Shaping a nanobody against a Clostridium tetani protein

How does a binder hold a surface that is oily in some spots and polar in others? This site pairs a loop carrying aromatic rings and hydrogen-bonding groups with strands dotted with charges. Covering the rings can pay, but burying a polar group without a partner has a cost.

The target is a DUF3888 domain-containing protein from Clostridium tetani, possibly just one domain of it: MKFMLTTPYNAPKHSQEELYQDILYSMLIPYIQKSVDDYYTKFLSIKPIVDPMSIDILSVERPNWYRTFYFVIKMKVMPYVGSHNTVGIDHITITVDGIGEVKVNDFEHIEDCPC

The binder is a 124-residue nanobody, which starts as: QVQLVESGGGLVQAGGSLRLSCAASERLSSFSVSGWFRQAPGKEREFVAAISNAGNFADYADSVKGRFTISRDNNKNTISLQMNSLKPEDTAVYYCAARTVYVTGGGYKPKDHWGQGTQVTVSS

In silico complex, binder last:
């Protein structure tokens, strides 16, 4: 019997889960920011910033048979410019393997946002 | 067209050892996981062992822990299963298997690849 976590979730404030998510975001930021940069430099003269506190995990899955440490993570990000003026909503899909190598497998621009 | 070819099966007495080998037609690093399954007559195919794409983590079915060791050789492009302290209950056709995971914006799509199997028979 396999259980998959496929729904977005926000960890309770001050929970240990929130701490673990924050550590995860800190480790993923270089890959997330690079993917955002690669997309937005085609259209903007400045590079939007991803605030790790604004990241939503949309799904986390183990695609392999047992605990062989391979993960697929899908996230929603909202890059901003200036004083947190969101410029878009994007989905990023990454894989993480058992030696901590992160690959960005997909970047999907969902919506322009002159917010 | 991924091809997996097993070798090393045979007849062995209880308490003996065998080493199975699986040659892959693609680089092992293209698989997210590879491993071994087995199927005894009249039973469903069951998991035996798996090794991660980096080769740094392996997992085993409880029934074989401590007796079986999975390994990989990236230069020879092979996955091996060392089977020690064999029991009659280990008698089965052993299948090499590998999974490729295609990741998209909508999720992921696994593709499993199977060898033809090699018979292992453990006599009392």
């Amino acid at each position: 019997m396999k259980f998959m976590l496929t729904t977005p979730y926000n960890a309770p404030k001050h929970s240990q889960e929130e701490l673990y998510q924050d550590i995860l975001y800190s480790m993923l930021i270089p890959y997330i920011q690079k993917s955002v940069d690669d997309y937005y430099t085609k259209f903007l003269s400045i590079k939007p910033i991803v605030d790790p506190m604004s990241i939503d995990i949309l799904s986390v899955e183990r695609p392999n048979w047992y605990r062989t440490f391979y993960f697929v993570i899908k996230m929603k990000v909202m890059p901003y410019v200036g004083s947190h003026n969101t410029v878009g909503i994007d989905h990023i899909t990454i894989t993480v393997d058992g030696i901590g190598e992160v690959k960005v497998n997909d970047f999907e621009h969902i919506e322009d946002c002159p917010c | 067209q991924v091809q997996l070819v097993e070798s090393g099966g045979g007849l062995v007495q209880a308490g003996g050892s065998l080493r199975l080998s699986c040659a892959a037609s693609e680089r092992l690093s293209s698989f997210s996981v590879s491993g071994w399954f087995r199927q005894a007559p009249g039973k469903e195919r069951e998991f035996v062992a798996a090794i991660s794409n980096a080769g740094n983590f392996a997992d085993y079915a409880d029934s074989v822990k401590g007796r079986f060791t999975i390994s990989r050789d990236n230069n020879k492009n092979t996955i091996s299963l060392q089977m020690n302290s064999l029991k009659p209950e280990d008698t089965a056709v052993y299948y090499c298997a590998a999974r490729t995971v295609y990741v998209t914006g909508g999720g992921y799509k696994p593709k499993d690849h199977w060898g033809q199997g090699t018979q292992v028979t453990v006599s009392s």

Positions are counted straight along each chain, without antibody numbering, and CDR1, CDR2 and CDR3 are the nanobody's binding loops. All structures and outcomes here are computed predictions, untested by experiment. Each mutant is made from, and compared with, the best so far, called the working design.

What happens when V changes to R at position 103, in the binder's CDR3? Predicted binding is reduced. Neither this mutant nor the starting design settles reliably on the target, so contacts cannot say why. V103 stays.

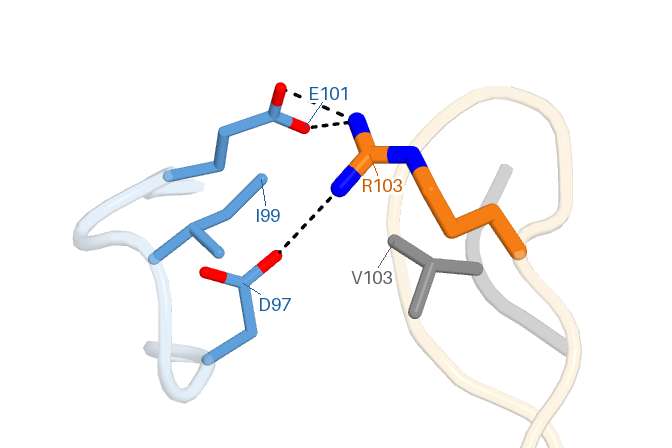
V to R at position 103 near target D97, I99 and E101, with the old binder laid onto the new pose, the old side chain gray, the new orange and target residues blue. Only one of the repeated predictions is pictured each time, with dashes for its possible hydrogen bonds; the text goes by what most predictions agree on, which may be fewer bonds.

What about S to G at position 52, in CDR2, together with V to T at position 101, in CDR3? Predicted binding is improved, and both changes enter the working design. The binder now has a credible placement, with G52 grazing the target's T68 and T101 resting on its P63. Glycine frees space and threonine adds a hydroxyl, but neither can be credited alone.

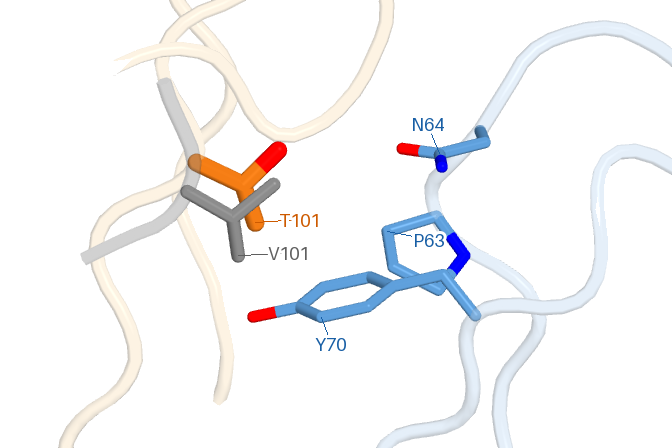
V to T at position 101, with target P63, N64 and Y70.

How does the design fare with V to W at position 33, in CDR1, plus K to M at position 109, in CDR3? The calculation strongly disfavors the pair, which is dropped. V33 sits against the target's N64, W65 and T68, while K109 has no lasting contact, and the mutant has no dependable placement. Crowding by tryptophan is plausible, though M109 may contribute.

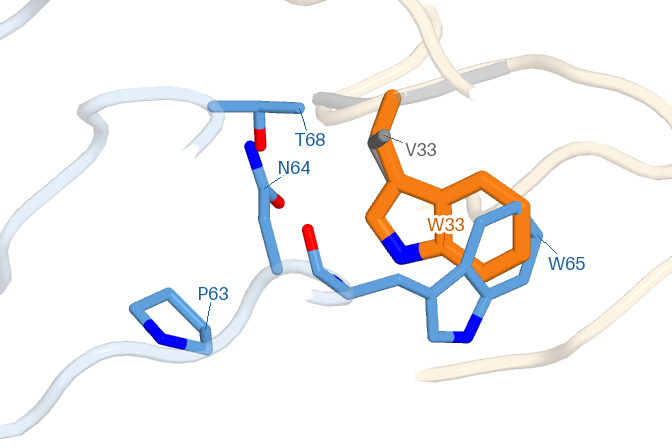
V to W at position 33, overlaid on the earlier pose beside target P63, N64, W65 and T68.

What does P to T at position 110, in CDR3, do? It improves predicted binding and is kept. Proline makes no consistent contact, and threonine only brushes the target's P63. So faint a touch explains little; releasing proline's backbone constraint may help the loop settle.

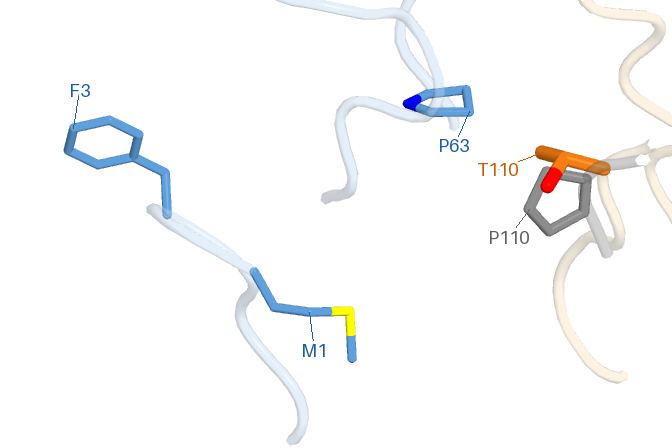
P to T at position 110, with target M1, F3 and P63.

Suppose CDR3 takes both G to L at position 106 and D to N at position 112: what follows? Predicted binding is greatly reduced, so neither is kept. G106 skims the target's K74 and D112 its W65, yet the mutant cannot be placed with confidence. Lost flexibility, added bulk or the missing charge could each be responsible.

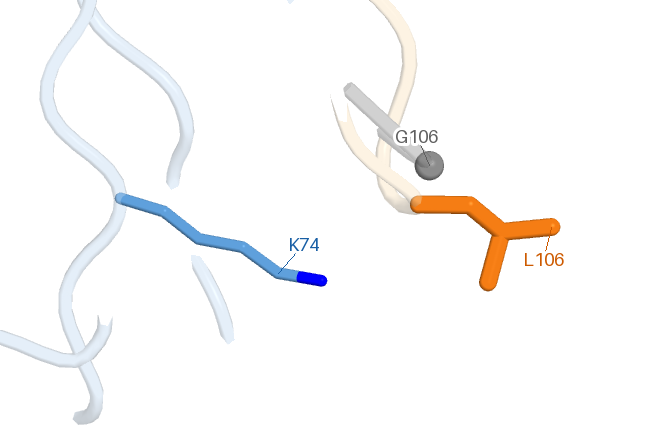
G to L at position 106, with target K74.

How about V to L at position 33, in CDR1, on its own? This mutant is strongly disfavored, and V33 remains. The fit against the target's N64, W65 and T68 gives way to an uncertain placement. Leucine is just one carbon larger and similarly oily, which suggests that space here is tight.

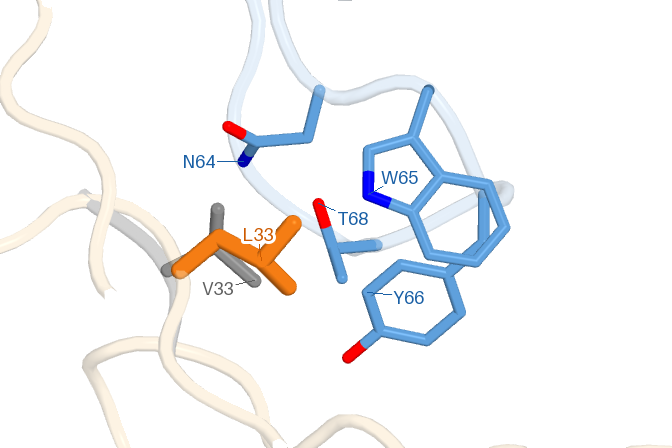
V to L at position 33, with target N64, W65, Y66 and T68.

What comes of Y to P at position 108, in CDR3? The calculation favors it, and P108 joins the working design. Tyrosine lies against the target's E61 and P63; proline retains both and also reaches its V72. The compact ring may nestle closer to these nonpolar carbons while stiffening the loop.

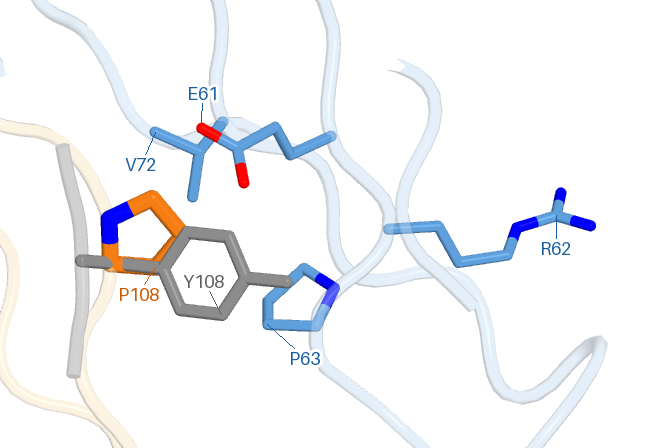
Y to P at position 108, with target E61, R62, P63 and V72.

And S to R at position 32, in CDR1? Predicted binding is sharply reduced, so S32 stays. Serine hydrogen-bonds to the target's N64, including through the backbone, and touches its Y70. Arginine touches both residues but loses that bonding, probably because it is too long for the geometry. Shifts elsewhere, including a new hydrogen bond from binder T101 to target N64, do not compensate.

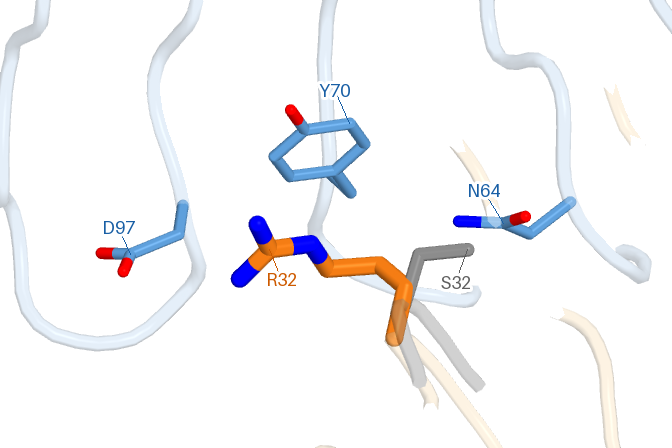
S to R at position 32, with target N64, Y70 and D97.

Where does G to S at position 105, in CDR3, lead? It is disfavored, and glycine is retained. Both residues make a backbone hydrogen bond to the target's K74, so the contacts leave the difference unexplained. Perhaps the loop prefers a bend that glycine adopts more easily.

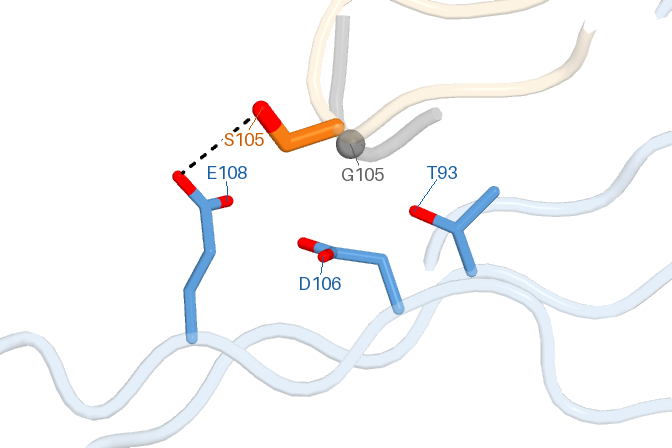
G to S at position 105, with target T93, D106 and E108.

What is the effect of R to A at position 99, in CDR3? Predicted binding is greatly reduced, and R99 stays. Arginine hydrogen-bonds to the backbone of the target's P63 and lies along its W65. Alanine has neither the reach nor the polar tip, which probably explains why the binder no longer docks convincingly.

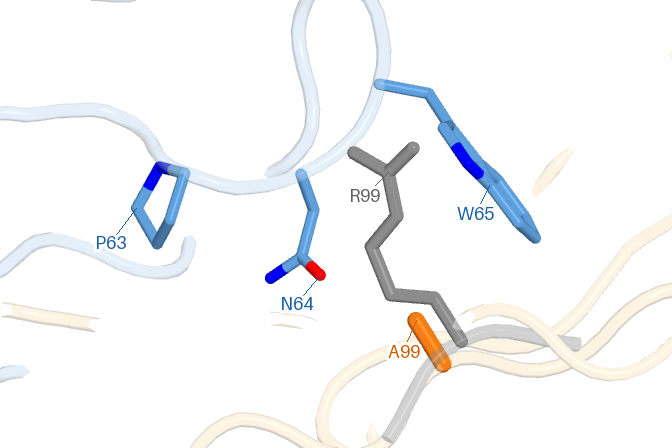
R to A at position 99, with target P63, N64 and W65.

What if CDR1 takes V to A at position 33? Predicted binding is improved, and A33 is carried forward. Alanine gives up the target's T68 but still meets its N64 and W65. Elsewhere, binder A54 reaches target D97, binder R99 touches target N64, and binder T101 hydrogen-bonds to that same asparagine. A smaller side chain seems to let its neighbors close in.

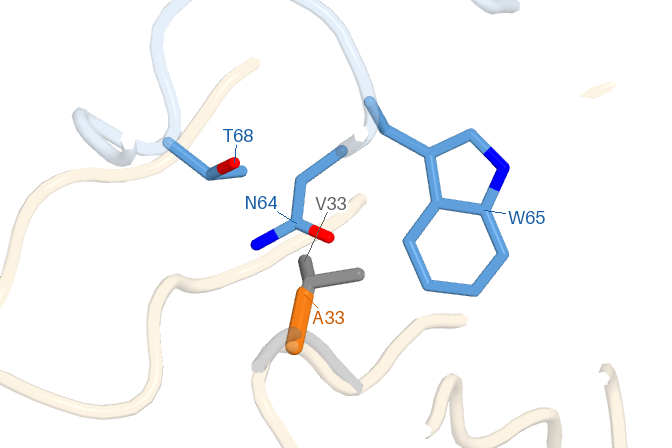
V to A at position 33, with target N64, W65 and T68.

How is F to Y at position 57, in CDR2, received? The calculation disfavors it, leaving F57 in place. Either ring contacts the target's F69 and G98, but with tyrosine, binder A54 leaves target D97 and binder R99 leaves target N64. The added hydroxyl may nudge the binder out of position.

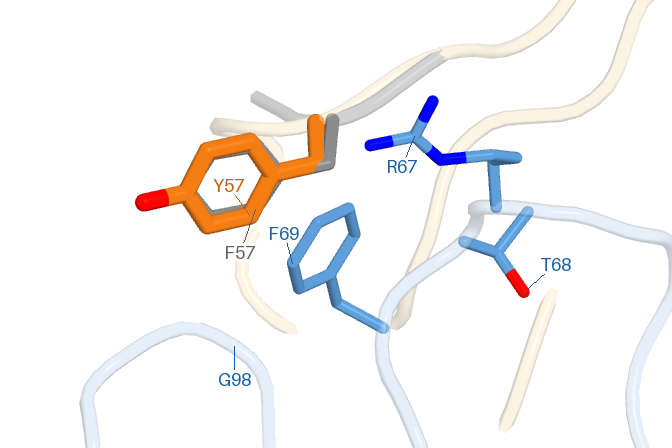
F to Y at position 57, with target R67, T68, F69 and G98.

What follows from A to M at position 50, also in CDR2? The mutant is heavily disfavored and set aside. Methionine keeps alanine's contact with the target's W65 and adds its T68, but binder A54, F57 and D59 part from target D97, G98 and Y66, respectively. The longer side chain probably acts as a wedge.

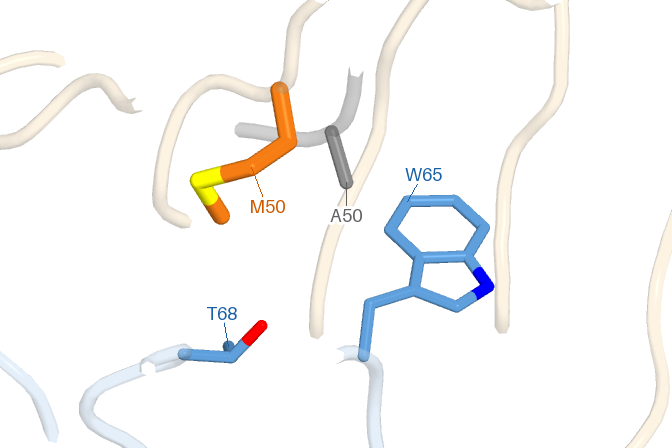
A to M at position 50, with target W65 and T68.

What about pairing A to L at position 33, in CDR1, with T to V at position 101, in CDR3? Predicted binding is much reduced, and both are discarded. A33 touches the target's N64 and W65, and T101 its P63 and Y70 while hydrogen-bonding to N64; the mutant finds no reliable placement. Valine cannot make that bond, but L33 has already done badly alone, so valine's share is unknown.

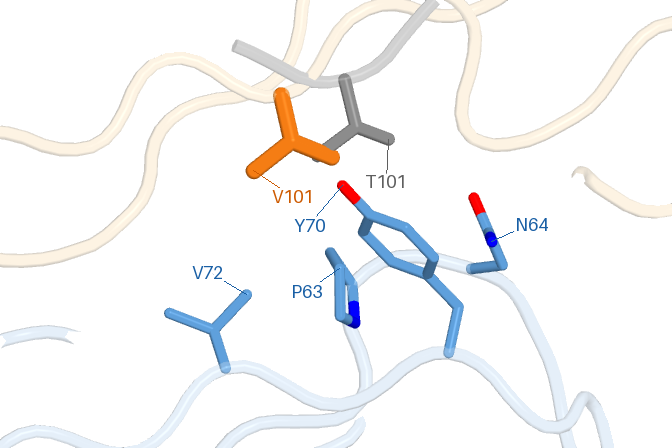
T to V at position 101, with target P63, N64, Y70 and V72.

How does D to E at position 59, in CDR2, turn out? Predicted binding is reduced, so D59 remains. Glutamate extends beyond the target's Y66 to its R67 and T68, and other contacts appear, including a hydrogen bond from binder N56 to the backbone of target G98. However, the contacts gained with A33 vanish. The extra carbon may shift the binder, trading away more useful interactions.

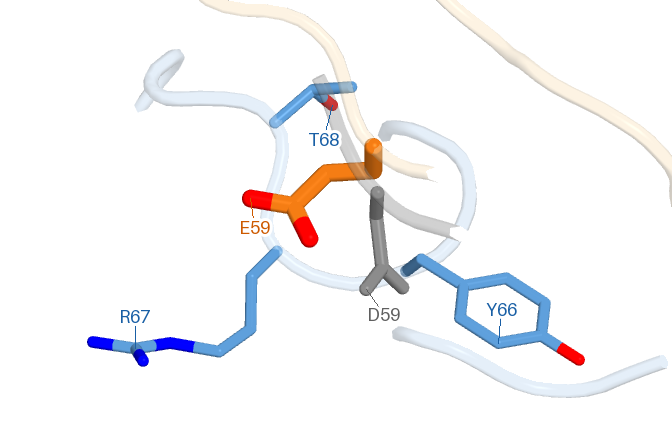
D to E at position 59, with target Y66, R67 and T68.

What does D to S at position 112, in CDR3, bring? The calculation strongly disfavors it, and D112 stays. Serine loses aspartate's glancing contact with the target's W65, while binder A54, D59 and T101 lose their links to target D97, Y66 and N64, respectively. Such scattered effects suggest that aspartate helps hold CDR3 in shape.

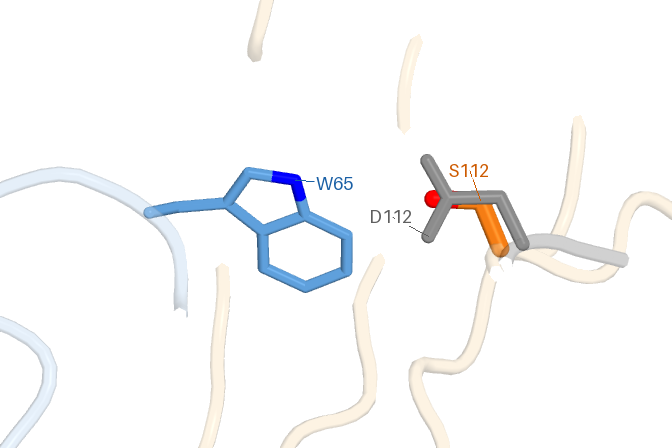
D to S at position 112, with target W65.

What happens with T to F at position 101, in CDR3? Predicted binding is greatly reduced, and T101 is retained. Threonine fits against the target's P63 and Y70 and hydrogen-bonds to its N64, whereas the mutant's placement is uncertain. Phenylalanine lacks the hydroxyl and is probably too bulky.

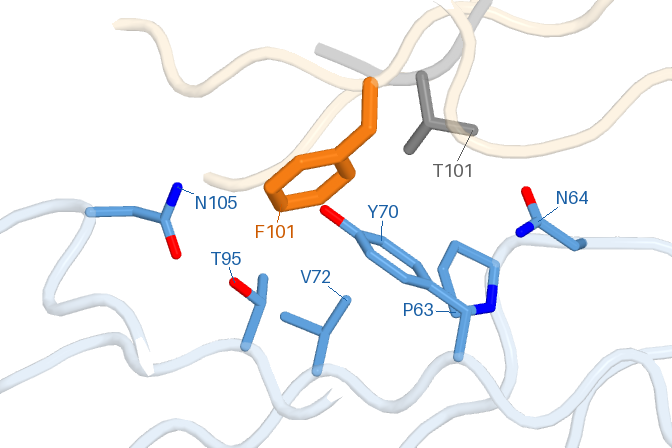
T to F at position 101, with target P63, N64, Y70 and V72.

And T to Y at position 110, in CDR3? It is disfavored, so T110 stays. Threonine by now rests properly on the target's P63, which tyrosine only grazes. The larger ring apparently fits this spot less closely.

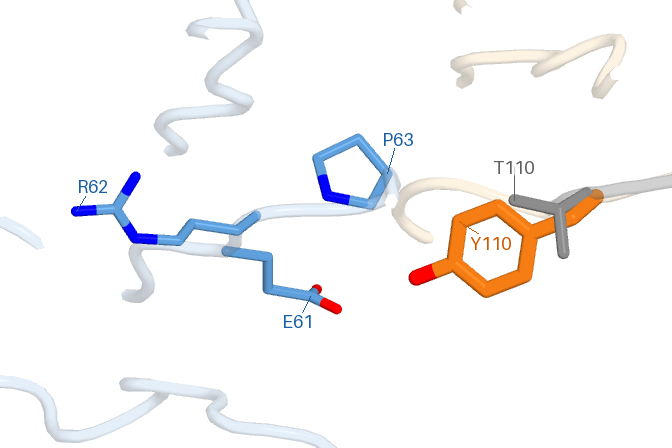
T to Y at position 110, with target E61, R62 and P63.

What does A to Y at position 33, in CDR1, do? Predicted binding is sharply reduced, and A33 remains. Alanine tucks against the target's N64 and W65, but with tyrosine no trustworthy complex emerges. As with leucine and tryptophan, a lack of room is the likely reason.

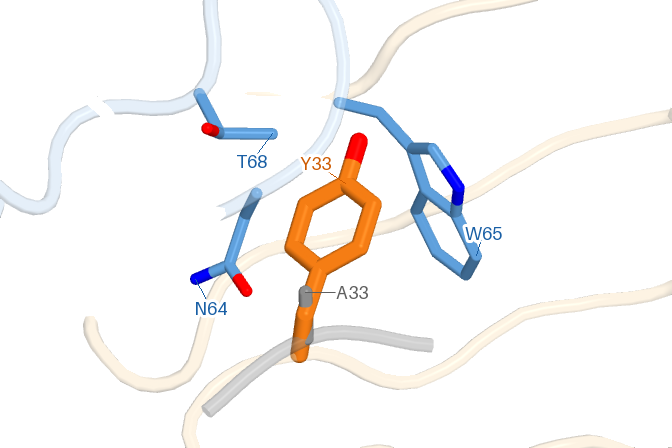
A to Y at position 33, with target N64, W65 and T68.

The best design overall carries A33, G52, T101, P108 and T110. Its predicted binding is greatly improved over the start, although the modelled interface is only moderately certain. Its sequence is: QVQLVESGGGLVQAGGSLRLSCAASERLSSFSASGWFRQAPGKEREFVAAIGNAGNFADYADSVKGRFTISRDNNKNTISLQMNSLKPEDTAVYYCAARTTYVTGGGPKTKDHWGQGTQVTVSS

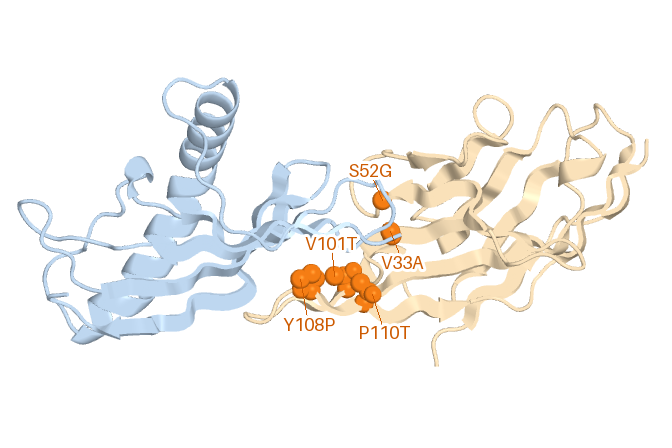
The final complex, with the target pale blue, the binder pale orange and side chains that differ from the start as orange spheres.

So what does this target want? The predictions favor a close fit around its P63, N64 and W65. Target N64 takes hydrogen bonds from the small hydroxyl-bearing binder residues S32 and T101. Target W65 is enclosed by binder A33, A50, A97, R99 and framework F37, with the long R99 also bonding to the backbone of target P63. Compact binder residues P108 and T110 help cover that proline.

Around this center, the predictions favor binder F57 against target F69 and G98, the short D59 beside target Y66, V103 over target V72, T95 and N105, and flexible G105 bonding to target K74. They also favor keeping binder D112, despite its minimal contact. They disfavor bulk at binder positions 32, 33, 50, 101 and 110, and shortening R99. An added contact is worth little if it pushes the rest of the binder away.